User: The target is a DUF1844 domain-containing protein from an Armatimonadota bacterium.

Target sequence: MDRTEQGPLQVHDVIALMLDQMAGIAWQKLGLHPDPITGTTHADLAQAKVAIDLCAHLAGLIHPRLDPADQRQIDNLLNDLRANYMQRT

Starting nanobody, numbered sequentially along the chain: QVQLVETGGGLVQAGGSLRLSCAASGRSISDYGMAWFRQAPGTEREFVALITQSGIRLYADSVKGRFVISRDNDKNMAYLQMNSLKSEDTAIYYCGAIDPDNLFGFNSPSAYDYWGQGTQVTVSS

Co-folded model of the target and the binder:
Amino acid sequence: MDRTEQGPLQVHDVIALMLDQMAGIAWQKLGLHPDPITGTTHADLAQAKVAIDLCAHLAGLIHPRLDPADQRQIDNLLNDLRANYMQRT
Amino acid sequence: QVQLVETGGGLVQAGGSLRLSCAASGRSISDYGMAWFRQAPGTEREFVALITQSGIRLYADSVKGRFVISRDNDKNMAYLQMNSLKSEDTAIYYCGAIDPDNLFGFNSPSAYDYWGQGTQVTVSS
């Protein structure tokens, strides 16, 4: 089906959504959000690090294409994730 | 269940600005992505902007650089700041809430679980 009024899906939009999903997982593995399967919080810092490292990589792919306000927001997200990781190690 | 109510629509001159608000009740919007769509007469409802739970923002090309979506989870509100308005921005604007599991369908109205009633924006030349 043709979606002509809005144009085709853009890869960098998908990457941005992948970043959002992985950030959610990072918070869960830091023990700051409930695990979606158990409903309770549980920290697993090894997995949190994997998630945060991927967030940083995905952010790097989209960052140059964002306006300064969105760049700052993503920088703040990464800084918050990293700070919480460091605080627990 | 989430109820959404849009406010802030109205008549504005081209080049002007308008701020739409979306008030949510029933559940916290912190669990959802929040979006704005719009529909002009004789057209399909089209994607305008999305803000995810992590604050990632996506925009339709036609509004990029002119519109800013935001959210305030503490107040259970989403917003759309519309600047440099053009006559082609005239439409009914709808607020929608999308489950994060459906986010990759963000530009399709069928991916959204909840909608407001809409608010009319009319841009005069």
């Amino acid at each position: 089906m043709d979606r002509t009024e809005q144009g085709p899906l853009q890869v960098h939009d998908v990457i941005a959504l992948m970043l959002d999903q992985m950030a959610g997982i990072a918070w869960q593995k830091l023990g700051l959000h409930p695990d979606p399967i158990t409903g309770t919080t549980h920290a697993d810092l090894a997995q949190a690090k994997v998630a945060i490292d991927l967030c940083a990589h995905l952010a790097g792919l989209i960052h140059p294409r964002l306006d300064p306000a969105d760049q700052r927001q993503i920088d703040n997200l990464l800084n918050d994730l990293r700070a919480n990781y460091m605080q627990r190690t | 269940q989430v109820q959404l109510v849009e406010t802030g629509g109205g008549l504005v001159q081209a080049g002007g600005s308008l701020r739409l608000s979306c008030a949510a009740s029933g559940r916290s919007i912190s669990d959802y992505g929040m979006a704005w769509f719009r529909q002009a007469p004789g057209t399909e409802r089209e994607f305008v902007a999305l803000i995810t739970q992590s604050g990632i923002r996506l925009y339709a090309d036609s509004v990029k650089g002119r519109f800013v979506i935001s959210r305030d989870n503490d107040k259970n509100m989403a917003y759309l700041q519309m600047n440099s308005l053009k006559s082609e921005d005239t439409a009914i604007y709808y607020c929608g809430a999308i489950d994060p599991d459906n986010l990759f369908g963000f530009n399709s109205p069928s991916a959204y679980d909840y909608w407001g009633q809409g608010t009319q924006v009319t841009v005069s030349s």

Advisor: All structures and binding effects here are computed predictions, not experimental measurements.

User: What does the first trial, p.Phe104Asp/p.Ser108Arg, do to the binder?

Advisor: It ranks worse than the starting design. In CDR3, Phe104 rests against the target's helical Val14, Leu17 and Met18, whereas aspartate finds no stable partner. Arg108 loses serine's faint contact with target Arg3. Binder Asn107 gains packing with target Gln6, but binder Pro100 loses its backbone hydrogen bond to target Gln21. A charge probably suits the hydrophobic patch poorly, though this trial cannot separate the mutations.

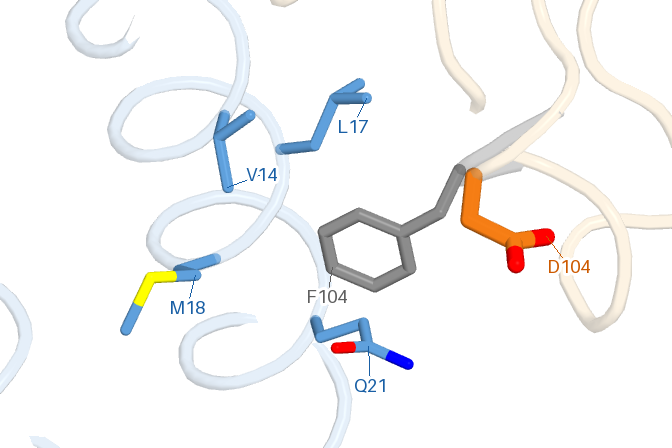
The p.Phe104Asp site, with the old side chain gray, the new one orange, and target Val14, Leu17, Met18 and Gln21 blue. Each close-up shows one of several predicted models, with close polar atoms joined by dashes; the description keeps to bonds found in a majority of the models.

User: What about p.Tyr59His in CDR2?

Advisor: It is predicted to be neutral, so the starting design remains the current lead. Tyrosine only grazes target Asp70, and histidine makes no lasting contact, suggesting little is at stake here. Elsewhere, binder Phe104 adds packing against target Gln21.

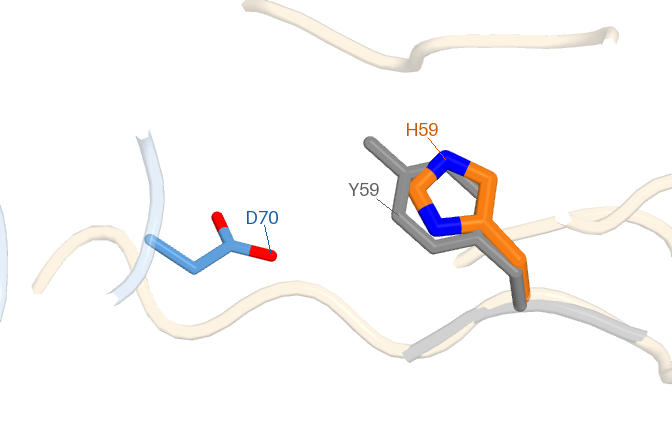
The p.Tyr59His site with target Asp70.

User: How does p.Pro100Lys fare?

Advisor: It underperforms in silico. The backbone of this CDR3 proline hydrogen-bonds to target Gln21, which lysine only brushes. Proline's rigid ring may hold the loop in the shape that bond needs.

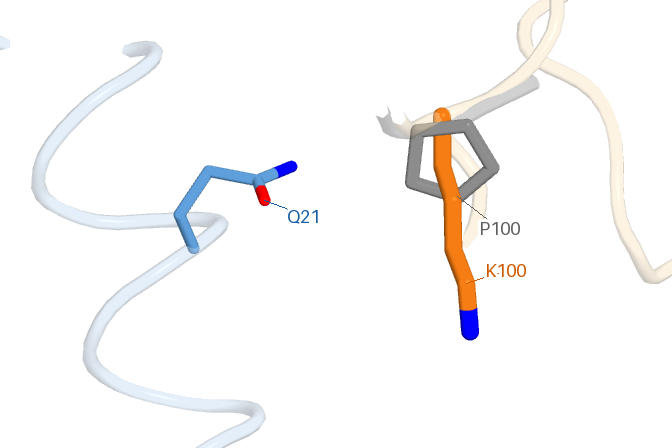
The p.Pro100Lys site with target Gln21.

User: And p.Asn107Arg, in the same loop?

Advisor: It ranks about the same and is not kept. A backbone hydrogen bond to target Arg3 gives way to a salt bridge with target Asp13, plausibly an even trade.

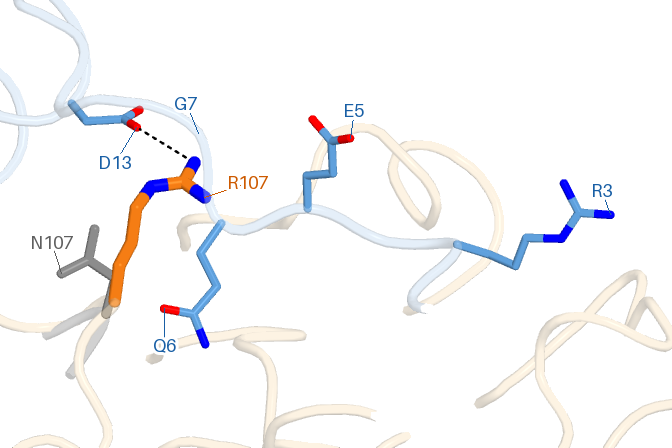
Mutation p.Asn107Arg with target Arg3, Glu5, Gln6, Gly7 and Asp13.

User: What happens with p.Gly55Leu/p.Ser110Asp?

Advisor: The pair ranks better, and both mutations enter the current lead. In CDR2, Gly55 hardly reaches the target's helical Gln73, while leucine supplies a side chain that packs against it. Binder Phe104 also picks up target Gln21. Position 110 in CDR3 has no stable contact before or after, so leucine is the likelier contributor, although its effect is not isolated.

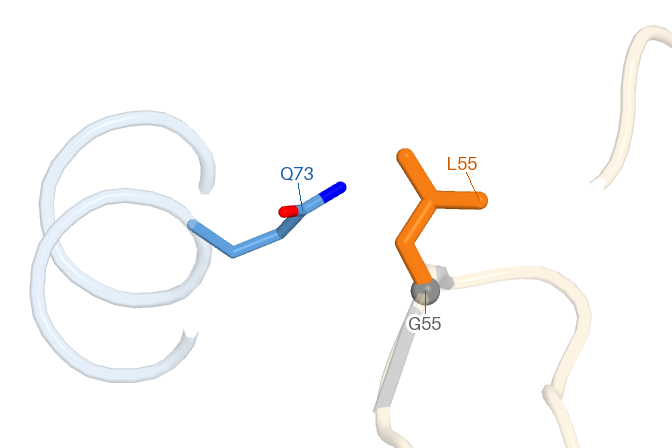
The p.Gly55Leu site with target Gln73.

User: What does p.Ile56Leu do next door?

Advisor: It is predicted to be strongly deleterious. Ile56 nestles among the target's helical Ala16, Leu19, Asp20 and Ile74, and leucine keeps only Ala16 and Asp20. The side chains are equal in size but branch at different carbons, so shape seems to matter beyond hydrophobicity.

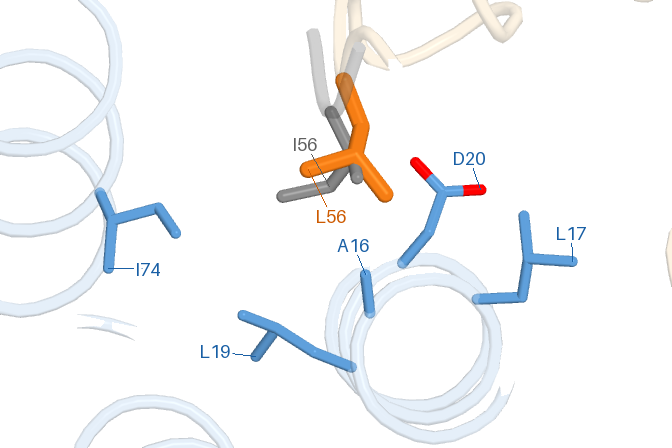
Mutation p.Ile56Leu with target Ala16, Leu17, Leu19, Asp20 and Ile74.

User: And p.Leu55Met?

Advisor: The prediction is neutral, and Leu55 stays. Both side chains lie against target Gln73, suggesting that either nonpolar chain can provide this contact.

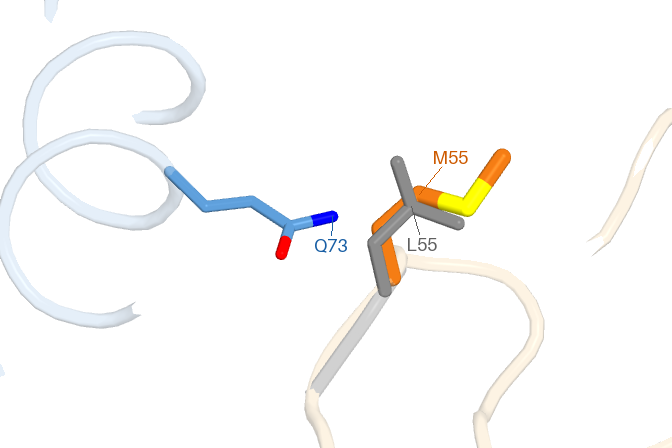
The p.Leu55Met site with target Gln73.

User: How does p.Arg57Leu/p.Phe104Glu compare?

Advisor: It ranks far worse. In the current lead, Arg57 of CDR2 forms a salt bridge with target Asp70, and binder Phe104 covers target Val14, Leu17, Met18 and Gln21. The variant cannot be placed reliably, so its contacts are unknown. Removing the charge pair and bringing an acid to a hydrophobic patch could both contribute.

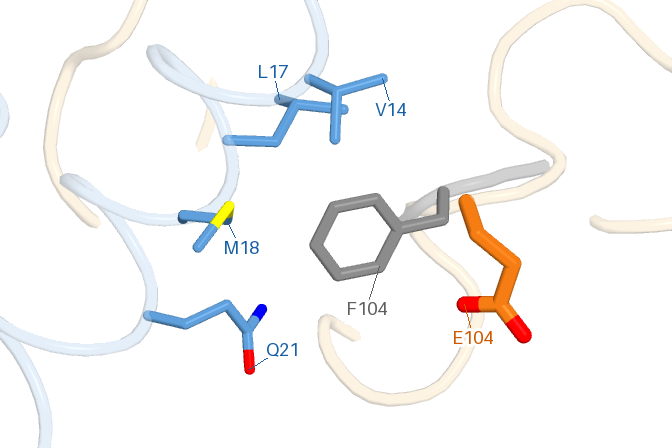
Mutation p.Phe104Glu, overlaid on the earlier design's pose, with target Val14, Leu17, Met18 and Gln21.

User: What about p.Arg57Glu/p.Leu58Ile?

Advisor: This also underperforms by a wide margin in silico, again without a trustworthy binding geometry. Glutamate would put a negative charge where arginine pairs with target Asp70, and isoleucine might disturb the packing of binder Leu58 against target Asp13 and Leu17. Neither explanation is tested alone.

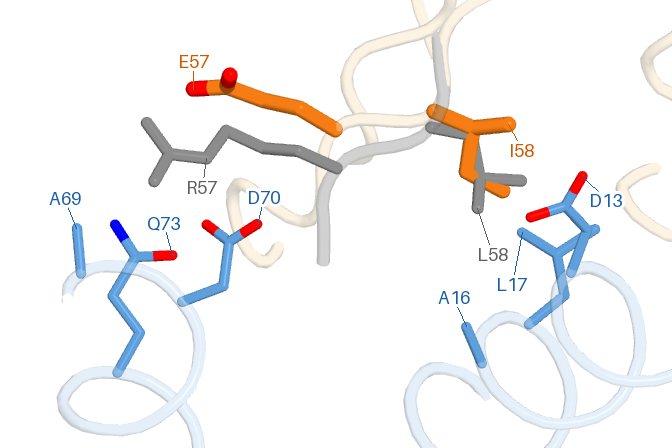
Mutations p.Arg57Glu/p.Leu58Ile with target Asp13, Ala16, Leu17, Ala69, Asp70 and Gln73.

User: What comes of p.Asp101Asn/p.Asn107Trp in CDR3?

Advisor: The pair is predicted to be beneficial, and both are carried forward. Binder Asn107 has no persistent contact in the design entering this trial, whereas tryptophan lies against Arg3 in a target loop. Broad aromatic rings often pair well with arginine. Position 101 holds no stable contact either way, but removing its charge might help near an acidic target surface, so the credit stays unassigned.

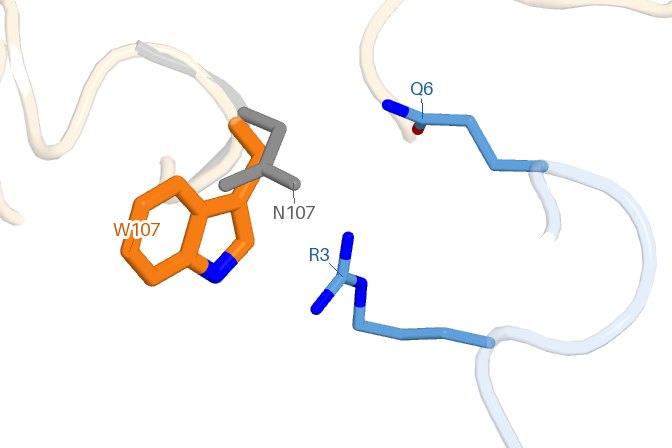
The p.Asn107Trp site with target Arg3 and Gln6.

User: And p.Ser54Tyr/p.Arg57His in CDR2?

Advisor: It ranks far worse than the current lead. Tyrosine keeps the backbone hydrogen bond and packing with target Asp20 but loses serine's other hydrogen bond to it. It adds packing against target Ala23, Gly24, Trp27 and His33, plus a hydrogen bond to His33. Binder His57 touches and hydrogen-bonds to target Asp70 without the salt bridge. Losing that charge pair may outweigh the additions, or tyrosine may be too bulky. More contacts need not mean stronger predicted binding.

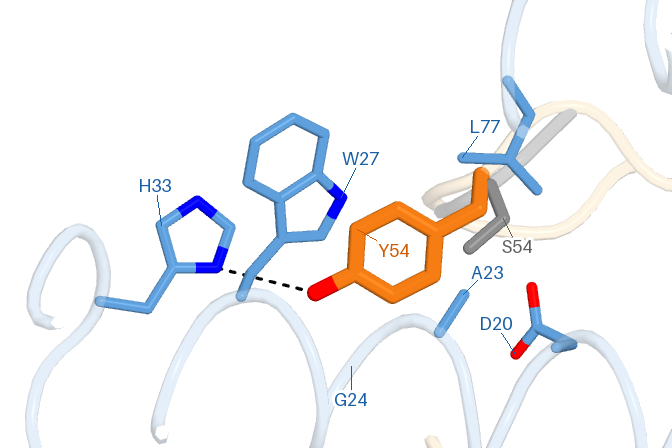
Mutation p.Ser54Tyr with target Asp20, Ala23, Gly24, Trp27, His33 and Leu77.

User: What is the result for p.Leu50Trp?

Advisor: A strongly deleterious effect is predicted. Leu50 in CDR2 only skims target Leu17, and the tryptophan variant yields no dependable model of the complex. There may be no room for so large a ring, even where the existing contact is light.

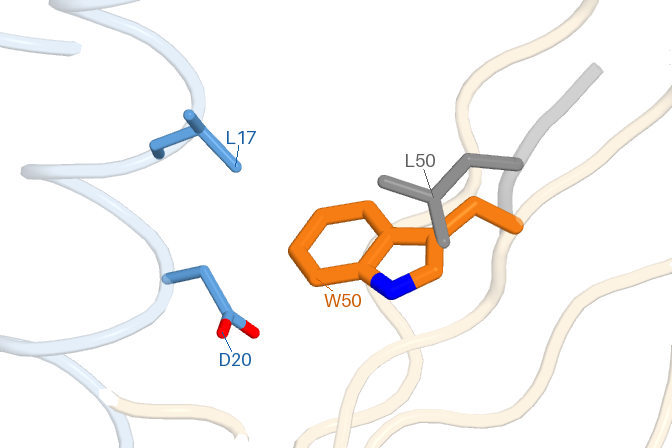
The p.Leu50Trp site with target Leu17 and Asp20.

User: How about p.Leu103Asn?

Advisor: It ranks level with the current lead and is not adopted. This CDR3 leucine lightly touches target Leu17, Asp20 and Gln21, and asparagine still brushes Leu17 and Asp20. Binder Pro100 and Phe104 both lose their contacts with target Gln21 at no evident cost. The lost hydrogen bond may therefore not fully explain the earlier p.Pro100Lys result.

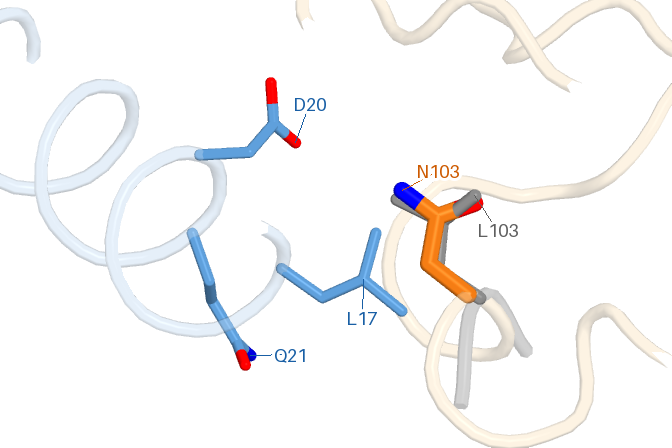
Mutation p.Leu103Asn with target Leu17, Asp20 and Gln21.

User: What does p.Leu55Phe/p.Leu58Phe do?

Advisor: It underperforms in silico. Binder Phe55 still meets target Gln73, and Phe58 adds target Ala16 to its packing with Asp13 and Leu17. However, binder Ile56, Phe104 and Phe106 lose touch with target Ile74, Gln21 and Leu9, respectively. One or both larger rings may shift how the nanobody sits.

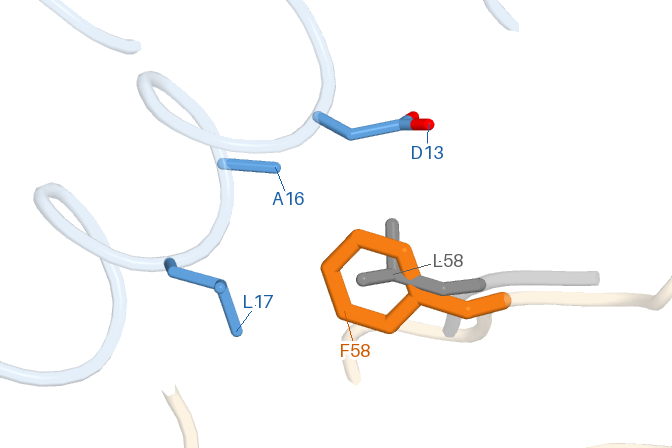
The p.Leu58Phe site with target Asp13, Ala16 and Leu17.

User: And p.Phe104Asp on its own?

Advisor: It ranks worse. Packing against target Val14, Leu17, Met18 and Gln21 disappears, as does binder Pro100's backbone hydrogen bond to Gln21. This mutation from the first trial is thus harmful by itself in the predictions, probably because a short, charged side chain cannot cover a largely nonpolar surface.

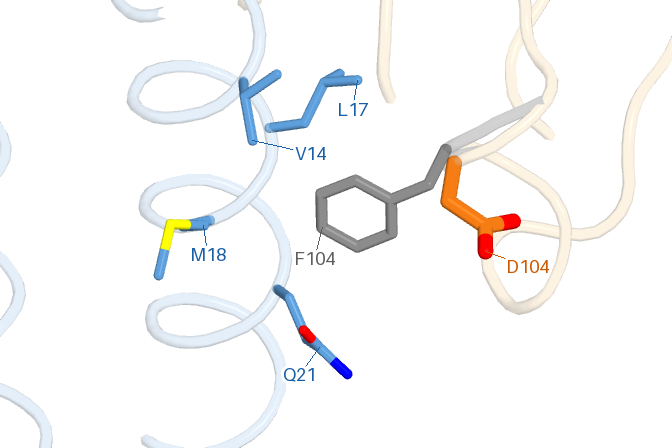
Mutation p.Phe104Asp with target Val14, Leu17, Met18 and Gln21.

User: How does p.Phe104Leu/p.Phe106Asn fare?

Advisor: This CDR3 pair is predicted to be strongly deleterious. Leu104 retains target Val14 and Leu17 but gives up Met18 and Gln21. Binder Phe106 packs against target Leu9 and Leu17, while asparagine merely grazes Leu17. Framework Glu46 gains a contact with target Glu5. Reduced hydrophobic coverage is the likely cost, though each mutation's share is unknown.

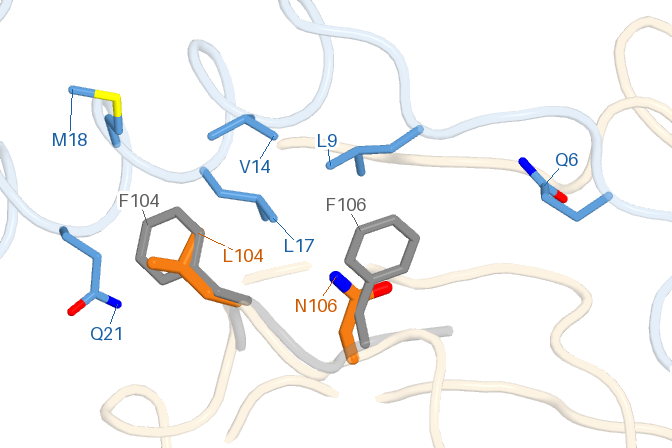
Mutations p.Phe104Leu/p.Phe106Asn with target Gln6, Leu9, Val14, Leu17, Met18 and Gln21.

User: What about p.Ser54Gln?

Advisor: It outperforms the current lead in silico and is kept. Glutamine preserves the backbone hydrogen bond and packing with target Asp20. It gives up serine's other hydrogen bond there, but forms one to target Trp27 and packs against Ala23. Its longer, flexible polar side chain appears to suit this stretch of helix.

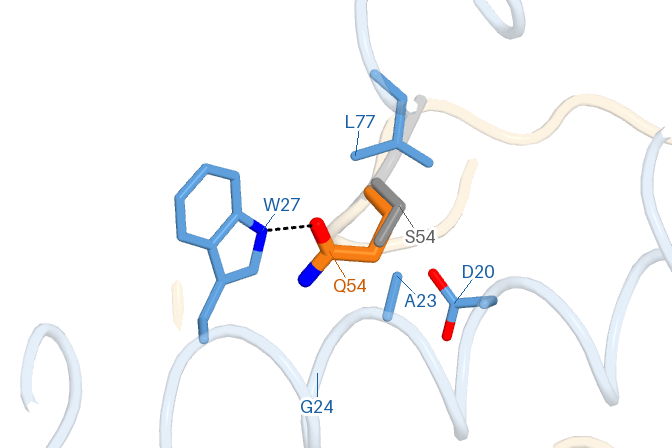
Mutation p.Ser54Gln with target Asp20, Ala23, Gly24, Trp27 and Leu77.

User: And p.Ile56Val?

Advisor: It is predicted to be deleterious. Valine holds target Ala16 and Asp20 but loses Leu19 and Ile74, just as leucine does. Valine branches like isoleucine but is a carbon shorter, so the site seems to need both isoleucine's branching and its reach.

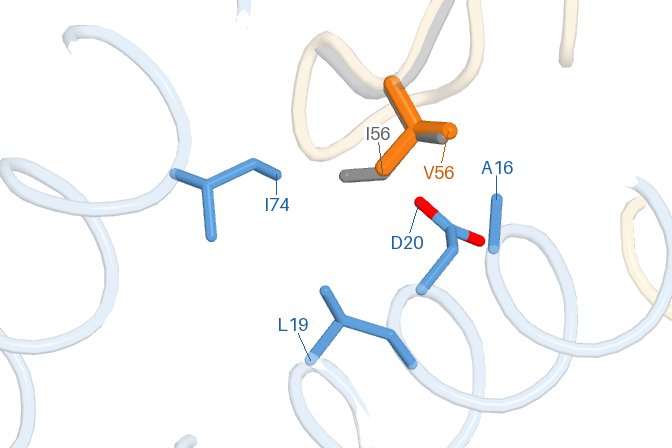
The p.Ile56Val site with target Ala16, Leu19, Asp20 and Ile74.

User: What happens with p.Gln53Trp/p.Pro100Lys?

Advisor: The pair ranks far worse. In CDR2, Gln53 scarcely meets target Asp20, while tryptophan packs against target Gly24 and His33. Binder Lys100 loses proline's backbone hydrogen bond and only skims target Gln21 and Gln28. Lysine is unfavorable alone in an earlier design and probably contributes here, but tryptophan's own effect is unresolved.

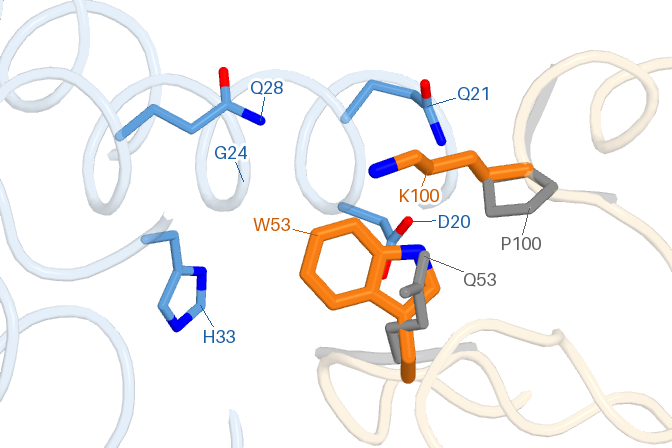
Mutations p.Gln53Trp/p.Pro100Lys with target Asp20, Gln21, Gly24, Gln28 and His33.

User: Which design is best overall?

Advisor: The one carrying p.Ser54Gln/p.Gly55Leu/p.Asp101Asn/p.Asn107Trp/p.Ser110Asp. It ranks far better than the start, and its interface is predicted with confidence.

Final sequence: QVQLVETGGGLVQAGGSLRLSCAASGRSISDYGMAWFRQAPGTEREFVALITQQLIRLYADSVKGRFVISRDNDKNMAYLQMNSLKSEDTAIYYCGAIDPNNLFGFWSPDAYDYWGQGTQVTVSS

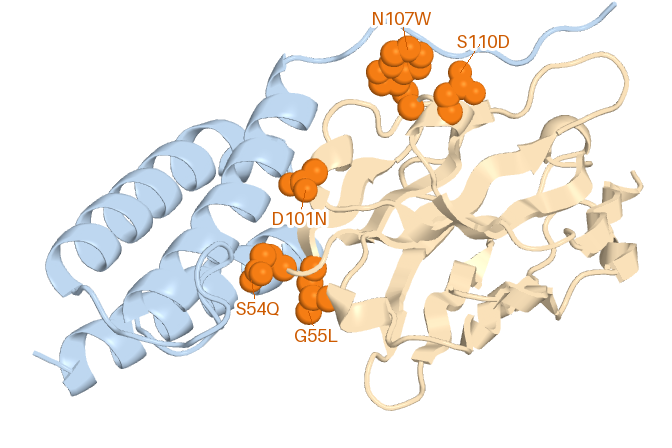
The whole final complex, with the target pale blue, the binder pale orange, and side chains that differ from the start as orange spheres.

User: What does this target want from a binder?

Advisor: The predictions favor closely fitted hydrophobic packing on the target's helices, supported by polar contacts. In CDR2, that means isoleucine at 56 to reach target Leu19 and Ile74, leucine at 58 against target Asp13 and Leu17, and leucine or methionine at 55 against target Gln73. Glutamine at 54 links target Asp20 and Trp27. Binder Thr52 hydrogen-bonds to target Asp20 but is never varied. A positive side chain at 57 opposite target Asp70 also looks favored, although Arg57 is only ever replaced alongside another mutation.

In CDR3, they favor proline at 100 and phenylalanines at 104 and 106, covering the patch around target Leu17. Binder Asn101, Trp107 and Asp110 arrive in beneficial pairs, but none holds a stable contact in the final model, so their individual value is uncertain.

The predictions argue against an acid at binder position 104, lysine at 100, tryptophan at 50, phenylalanines at both 55 and 58, and even the conservative changes to leucine or valine at 56.